Engineer: What surface of the target does the nanobody cover?

Analyst: The modelled site takes in strands, a helical stretch and nearby loops of DEO98_04195, a UPF0125 protein from Legionellales. All structures and outcomes here are computed predictions rather than measurements, so real binding may differ.

Engineer: The target sequence is MHFVCALRNSMVKIEIAYVAQNQAYFYQILELPVNTTVEQALELSDIYCNFPETKTLTVGIFAKAVSRTQLLVTGDRIELYRPLTLNPKDRRKLLSKSSKKA

The starting nanobody is QVQLQESGGGLVQAGGSLRLSCAASGNTSSINLMGWYRQAPGKEREFVAGIFRSGSTVYADSVKGRFTISRDNAKNTVYLQMNSLKPEDTAVYYCAVATRRSGGTPILELYWGQGTQVTVSS

Backbone model:
Amino acid sequence: MHFVCALRNSMVKIEIAYVAQNQAYFYQILELPVNTTVEQALELSDIYCNFPETKTLTVGIFAKAVSRTQLLVTGDRIELYRPLTLNPKDRRKLLSKSSKKA
Amino acid sequence: QVQLQESGGGLVQAGGSLRLSCAASGNTSSINLMGWYRQAPGKEREFVAGIFRSGSTVYADSVKGRFTISRDNAKNTVYLQMNSLKPEDTAVYYCAVATRRSGGTPILELYWGQGTQVTVSS
Repeated sequence: MHFVCALRNSMVKIEIAYVAQNQAYFYQILELPVNTTVEQALELSDIYCNFPETKTLTVGIFAKAVSRTQLLVTGDRIELYRPLTLNPKDRRKLLSKSSKKA
Repeated sequence: QVQLQESGGGLVQAGGSLRLSCAASGNTSSINLMGWYRQAPGKEREFVAGIFRSGSTVYADSVKGRFTISRDNAKNTVYLQMNSLKPEDTAVYYCAVATRRSGGTPILELYWGQGTQVTVSS
């Protein structure tokens, strides 16, 4: 039986979001082992298959750039930013599409 | 679906070493993460170490620097080299694999081995 409460203490639940240049939207929820990094989550997700350009983009959590080696906690939302098209105006637009802000 | 065979547990003195093995068989093409959990008597099962399909590794803080996870892709086998063992490492060690579920909710599904006892005496 693998559904005992003890197993849930070994996992984190996170989100991944990305808006491509053509406005396509990627969104995925993952449950991962504790101490999983941002890069490990991205590798397990479908994002690199669907949007290979994201392999080299800046990543952030809650609109702050983070290292791809940063450890995840439940509630984190990983966001990927295109560097040349992400001026302050475009950044505000991206943040208002993902749910906030919150 | 996926069957796991653990080996390598036993009794060892503090400061000693053990090497655990876990061979996966069955539908192994969907395995994205292989690793180890442990459970001491009266405690919750806790994460120890994992190795992703990419080869990158993840460790619990309590074992980092002492334990090393590695993988033989040709044999679908994961190994846990445990050095500088402490009495606190005494537990049943479970091999675990995570497979990708298809569909809209990409939650990894865990499969477990039967466990192998590791006992570290002082």

How do we locate residues?

Analyst: Each chain is numbered sequentially, without an antibody scheme. The site includes target L7 in a loop, M11 and Q28 to P33 in strands, V34 to T36 in a loop, and helical Q40, E43, L44 and D46. Each step edits the running best and is compared with it. Initially that is the starting nanobody, whose placement on the target is uncertain.

Engineer: What does V58H do in the binder's CDR2?

Analyst: It ranks worse. Histidine replaces a small, branched hydrocarbon with a polar ring, but neither version docks reliably, so contacts cannot explain the drop.

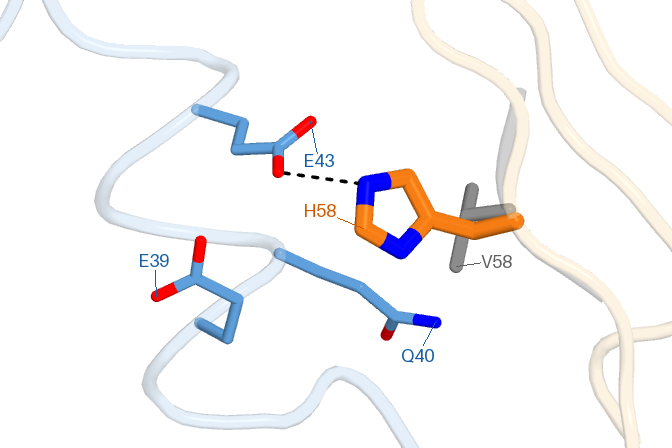
V58H near target E39, Q40 and E43, with the old binder superposed on the new pose, the old side chain gray, the new one orange and target residues blue. Dashes in these pictures mark polar contacts in a single prediction; some don't hold up in repeat predictions, and the text doesn't count them.

Engineer: And R100F, in CDR3?

Analyst: Computed binding goes down. Trading a flexible positive side chain for a rigid aromatic one leaves the placement unresolved, and the edit is dropped.

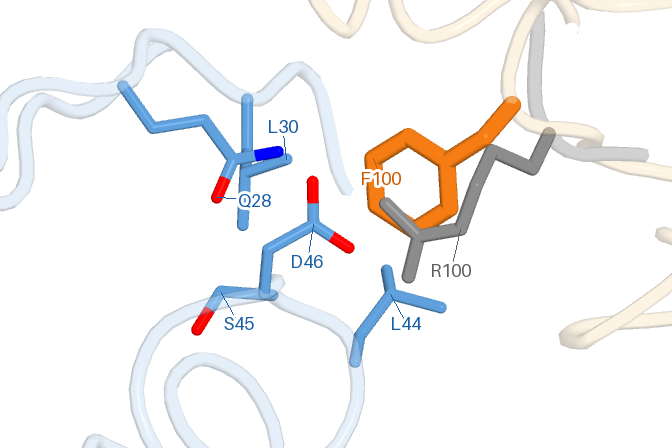
R100F with target L30, L44, S45 and D46.

Engineer: What about L33V in CDR1 together with F52W in CDR2?

Analyst: The pair is predicted to be harmful. One hydrophobic side chain shrinks and the other grows, with no dependable pose to show which matters.

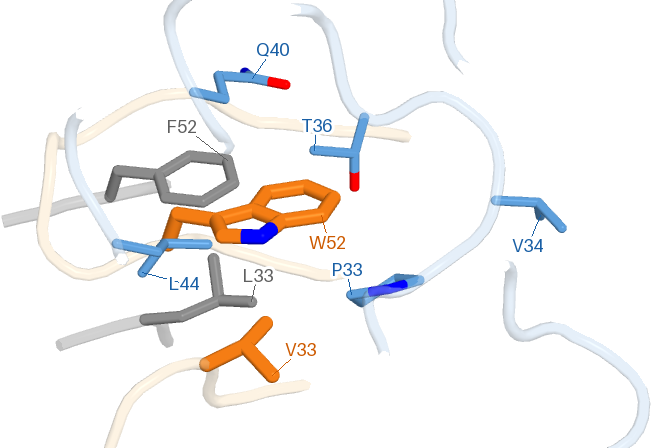
L33V and F52W with target P33, T36, Q40 and L44.

Engineer: How does S56Y fare in CDR2?

Analyst: Worse than the start in the ranking. Tyrosine keeps a hydroxyl but carries it on a bulky ring, and the binder's position remains uncertain.

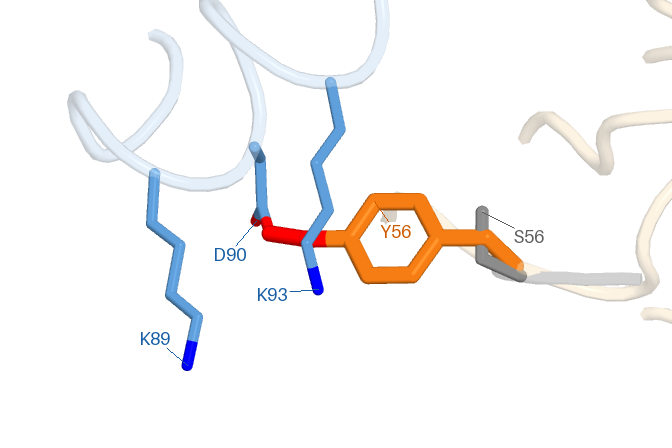
S56Y near target K89, D90 and K93, with the old binder superposed on the new pose.

Engineer: Suppose the edit is F52Y.

Analyst: Computed binding falls. The only addition is a hydroxyl on the ring, and without a trustworthy complex its surroundings are unknown.

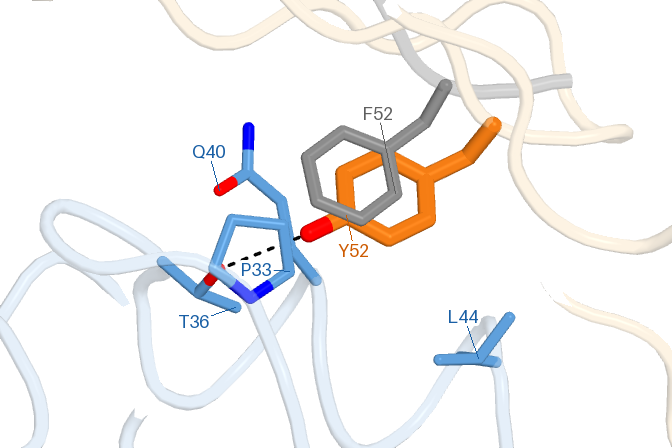
F52Y with target P33, T36, Q40 and L44.

Engineer: What happens when F52W comes with Y111P, in CDR3?

Analyst: That ranks worse too, and the docking stays unsettled. Proline restricts the backbone while tryptophan adds bulk. Both steps containing F52W include another edit, so tryptophan alone cannot be blamed.

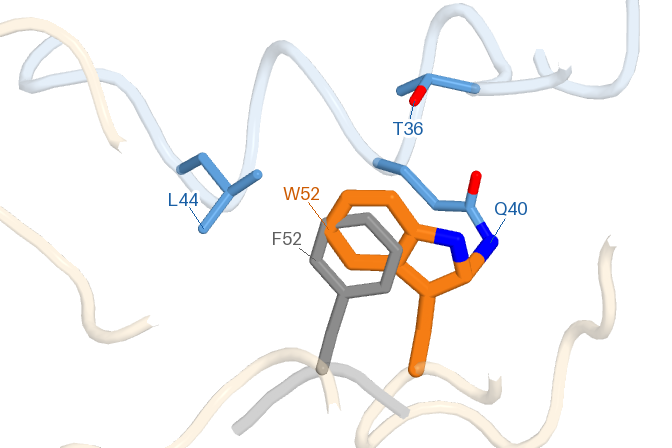
F52W with target T36, Q40 and L44.

Engineer: What does S56R give?

Analyst: It is predicted to be harmful. Arginine could in principle pair with an acidic target residue, but no reliable pose supports such a salt bridge.

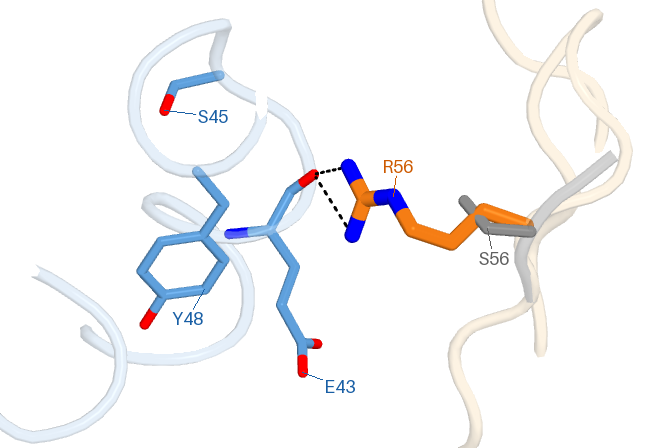
S56R near target E43, S45 and Y48, with the old binder superposed on the new pose.

Engineer: And L33I combined with S56F?

Analyst: Computed binding goes down, again without interpretable contacts. Every larger residue tried at binder position 56 has now lost to serine, though this step also reshapes position 33. The start remains the running best.

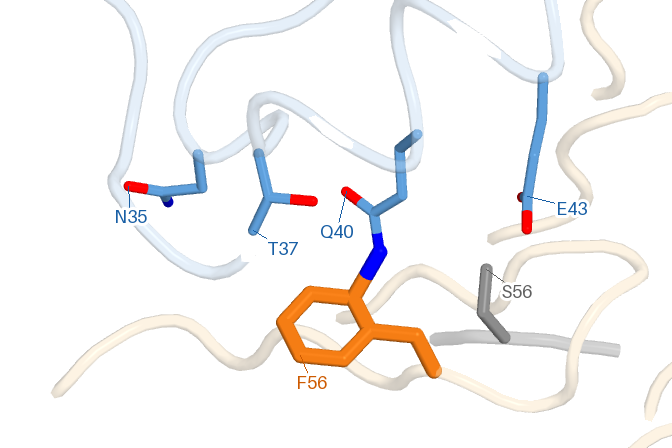
S56F with target N35, T37, Q40 and E43.

Engineer: What about R100L and L108T, both in CDR3?

Analyst: Together they rank better, and both carry forward. The nanobody now takes a credible position, with its L100 resting against target L44 and S45 and its T108 grazing target L30 and E31. Leucine plausibly suits the hydrophobic L44 better than charged arginine, while being smaller and more adaptable than the phenylalanine tried earlier. Neither edit is tested alone, so the credit belongs to the pair.

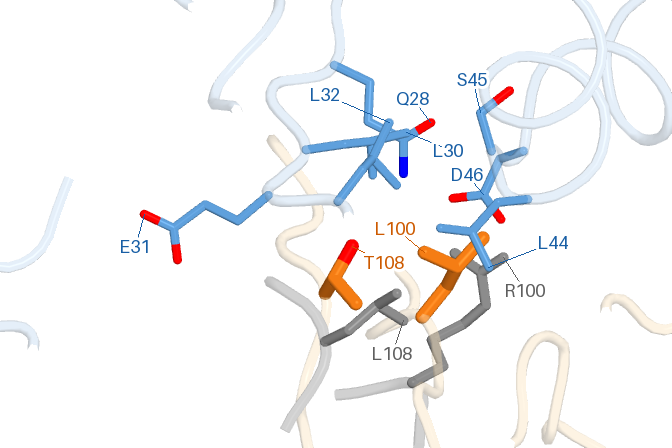
R100L and L108T with target L30, E31, L44 and S45.

Engineer: From that running best, what do N32L in CDR1 and P106G in CDR3 do?

Analyst: Computed binding goes down sharply. Binder N32 lies against target L44 and binder P106 against target Q28 beforehand; afterward the placement is unreliable. Glycine may loosen a loop that proline stiffens, or leucine may crowd the helix, but the step cannot separate these possibilities.

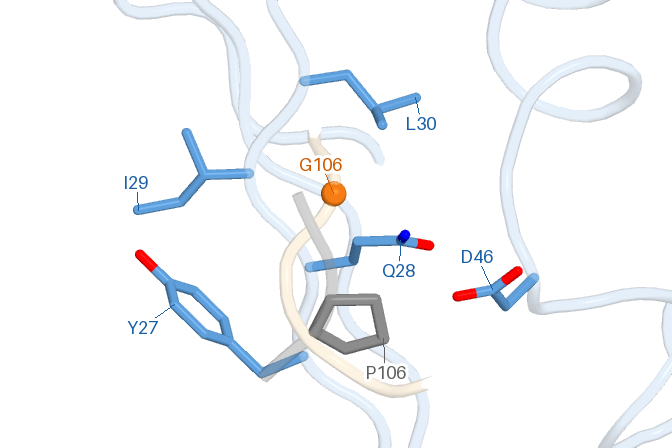
P106G with target Q28, I29 and L30.

Engineer: How about I107E, in CDR3?

Analyst: It ranks worse. Both side chains only brush target I29, and the variant gains a contact between binder W112 and target F3. A charge beside a hydrophobic strand residue may be unfavorable, though the contacts themselves reveal little.

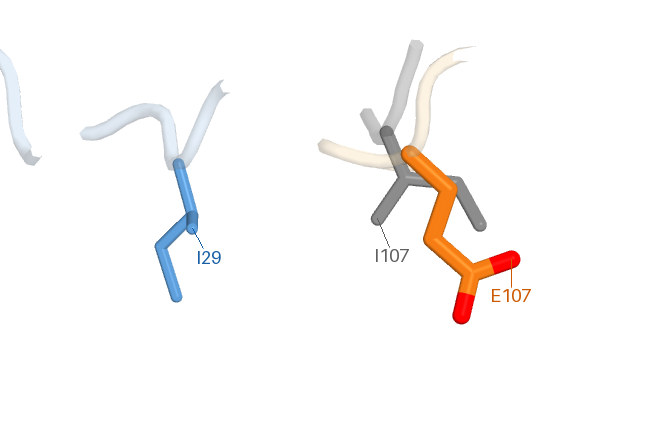
I107E with target I29.

Engineer: What does F52E do?

Analyst: It is predicted to be very harmful. The binder's phenylalanine sits against target Q40 and L44, and with glutamate the model no longer places the nanobody reliably. The likely cost is replacing a nonpolar ring with a negative charge beside L44, on a helix that already carries the acidic E43.

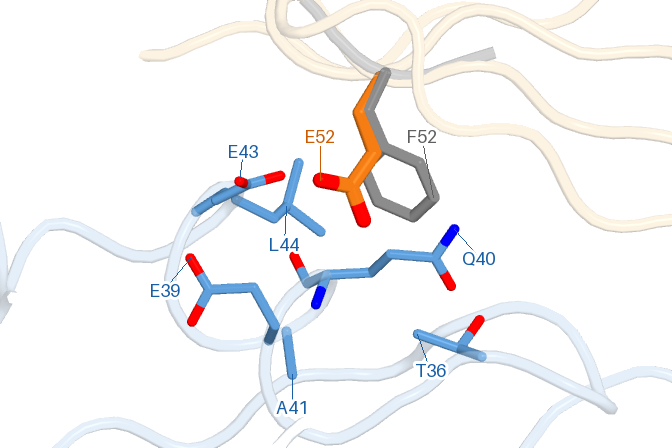
F52E with target Q40, E43 and L44, with the variant superposed on the earlier design's pose.

Engineer: And T57D with V58I, neighbors in CDR2?

Analyst: The pair ranks far worse. In the running best, the backbone of binder T57 hydrogen-bonds to target Q40, and binder V58 leans on target N35. The variant has no dependable pose. Added charge or added bulk could disturb this segment, and either edit might be responsible.

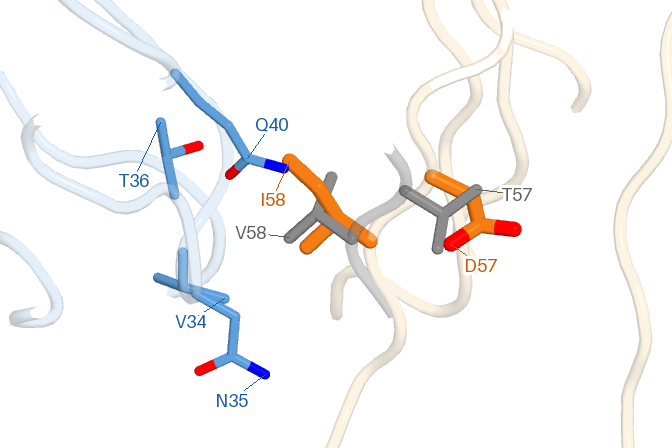
T57D and V58I with target N35, T36 and Q40.

Engineer: What comes of T57V with L100P?

Analyst: A large fall in computed binding. The docking becomes uncertain, so neither the bond from binder position 57 to target Q40 nor the contact of position 100 with target L44 and S45 can be counted on. Valine removes a hydroxyl, while proline shortens the side chain and constrains CDR3; their effects are entangled.

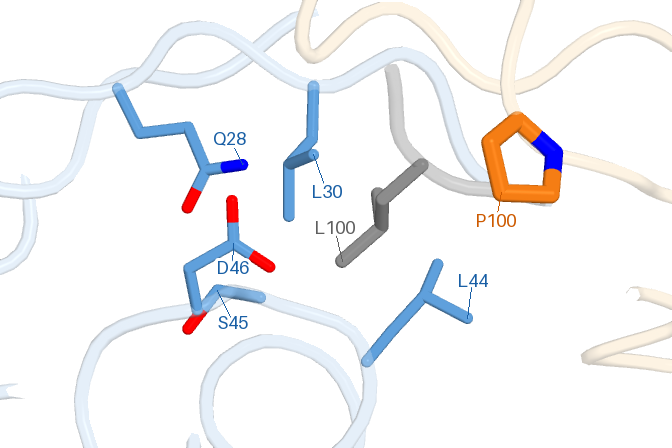
L100P with target L44, S45 and D46.

Engineer: What about L110I, in CDR3?

Analyst: It is predicted to be harmless, with no clear gain. Both isomers only skim target L7 and M11, which may be why moving the branch matters little. Binder V58 picks up contact with target P33, but the running best stays unchanged.

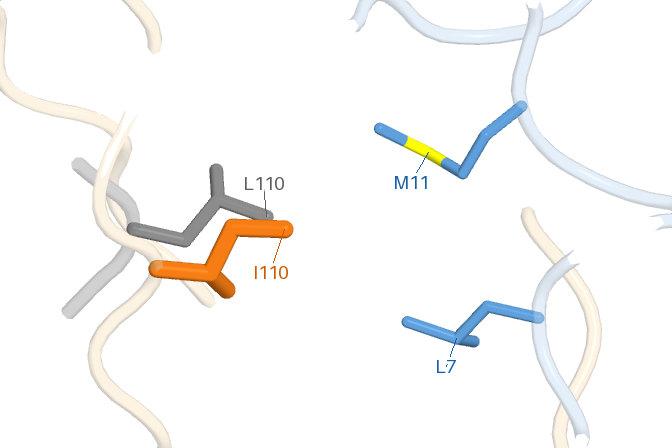
L110I with target L7 and M11.

Engineer: And T57I by itself?

Analyst: It ranks far worse, and the pose becomes unreliable. Threonine's bond to target Q40 comes from its backbone, which isoleucine also has, so that contact does not directly explain the loss. Perhaps threonine's size and hydroxyl together help shape CDR2. That would fit the aspartate and valine variants too, although only this step isolates the position.

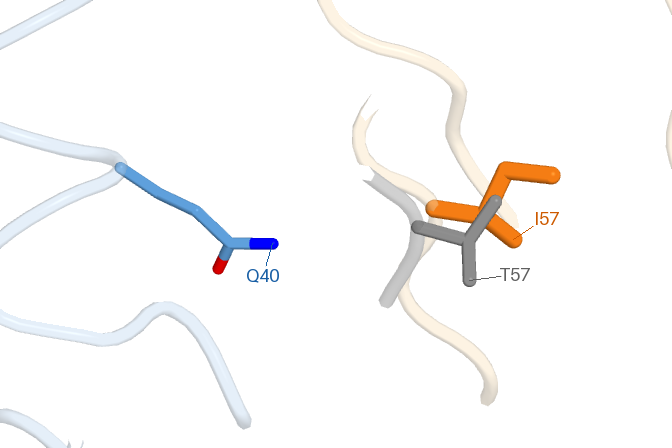
T57I with target Q40.

Engineer: What does N32G do in CDR1?

Analyst: Computed binding goes up by a large margin, and the edit carries forward. Asparagine presses against target L44, whereas glycine makes only slight contact, and binder F52 now reaches target T36 as well. Removing a polar side chain beside a leucine may relieve crowding and let the neighbors settle closer, or glycine may allow a better loop shape. Crowding would also fit the earlier loss with N32L, though P106G accompanied it.

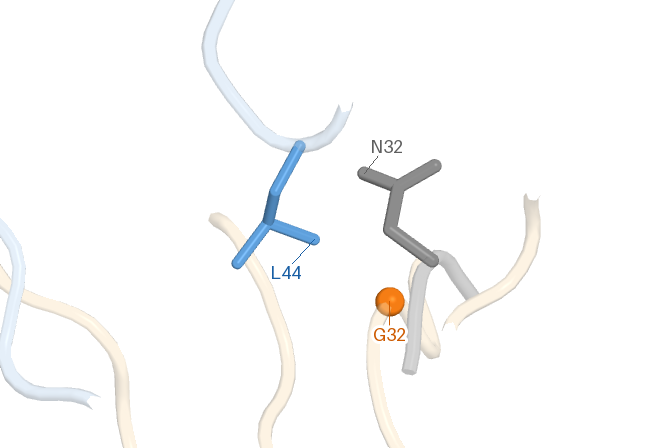
N32G with target L44.

Engineer: On that design, how does L110Y fare?

Analyst: It is predicted to be helpful and joins the running best. Leucine here just brushes target L7, while tyrosine lies against target M11 and E31 and hydrogen-bonds to the E31 backbone. Its longer reach and hydroxyl probably offer what leucine and isoleucine cannot. Elsewhere, binder S102 gains a hydrogen bond to target D46 and binder S54 loses one to target E43, so the effect may not be purely local.

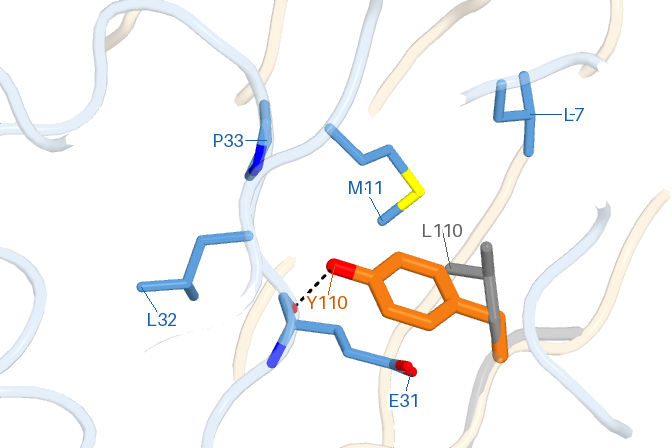
L110Y with target L7, M11 and E31.

Engineer: What about V58T?

Analyst: It ranks about the same and is not kept. Threonine is nearly valine's shape, preserves the contact with target N35 and adds a hydrogen bond to that residue's backbone. The new bond may merely repay the cost of taking a hydroxyl out of water.

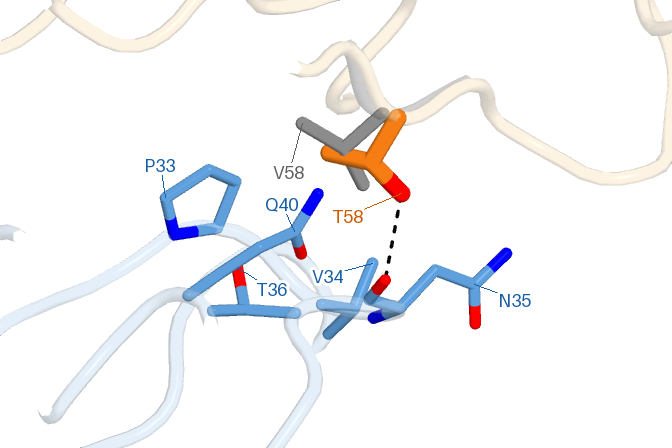
V58T with target P33, V34, N35 and T36.

Engineer: Which design is best overall?

Analyst: The one carrying N32G, R100L, L108T and L110Y. It ranks far better than the start, and its interface is predicted with confidence.

Its sequence is QVQLQESGGGLVQAGGSLRLSCAASGNTSSIGLMGWYRQAPGKEREFVAGIFRSGSTVYADSVKGRFTISRDNAKNTVYLQMNSLKPEDTAVYYCAVATLRSGGTPITEYYWGQGTQVTVSS

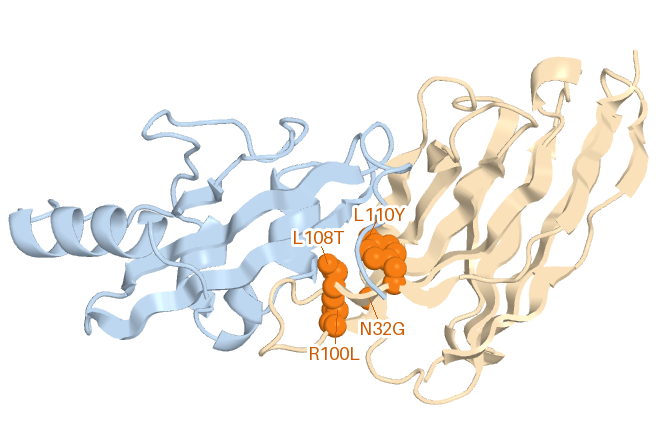
The whole final complex, with the target pale blue, the binder pale orange and side chains that differ from the start as orange spheres.

Engineer: So what does this target want from a binder?

Analyst: Around target L44, the predictions favor nonpolar cover with room to fit: phenylalanine at binder position 52, glycine at 32, and leucine at 100, whose benefit is seen only alongside T108. Nearby, binder R53 hydrogen-bonds to the L44 backbone and binder S102 to target D46.

At target Q40 and N35, they favor keeping CDR2's small residues. Binder S56 and the T57 backbone bond to Q40, the Y59 backbone and framework D61 bond to N35, and position 58 accepts valine or threonine.

Along the target strand from Q28 to E31, the modelled grip comes from CDR3. Binder P106 and I107 supply nonpolar contact, I107 pairs backbone to backbone with target I29, and T108 and Y110 bond to the target's E31 backbone. Position 110 is best served by tyrosine, which also covers target M11. Binder L33 and F47 meet target P33, and framework Y37, R45 and W112 surround target L7, though those framework residues go unedited.

The predictions argue against glutamate at binder positions 52 and 107, replacing T57, and enlarging S56, although the last is tested only while the pose is uncertain. They favor fit over sheer contact: removing a side chain can raise computed binding greatly, while an extra hydrogen bond can leave it unchanged.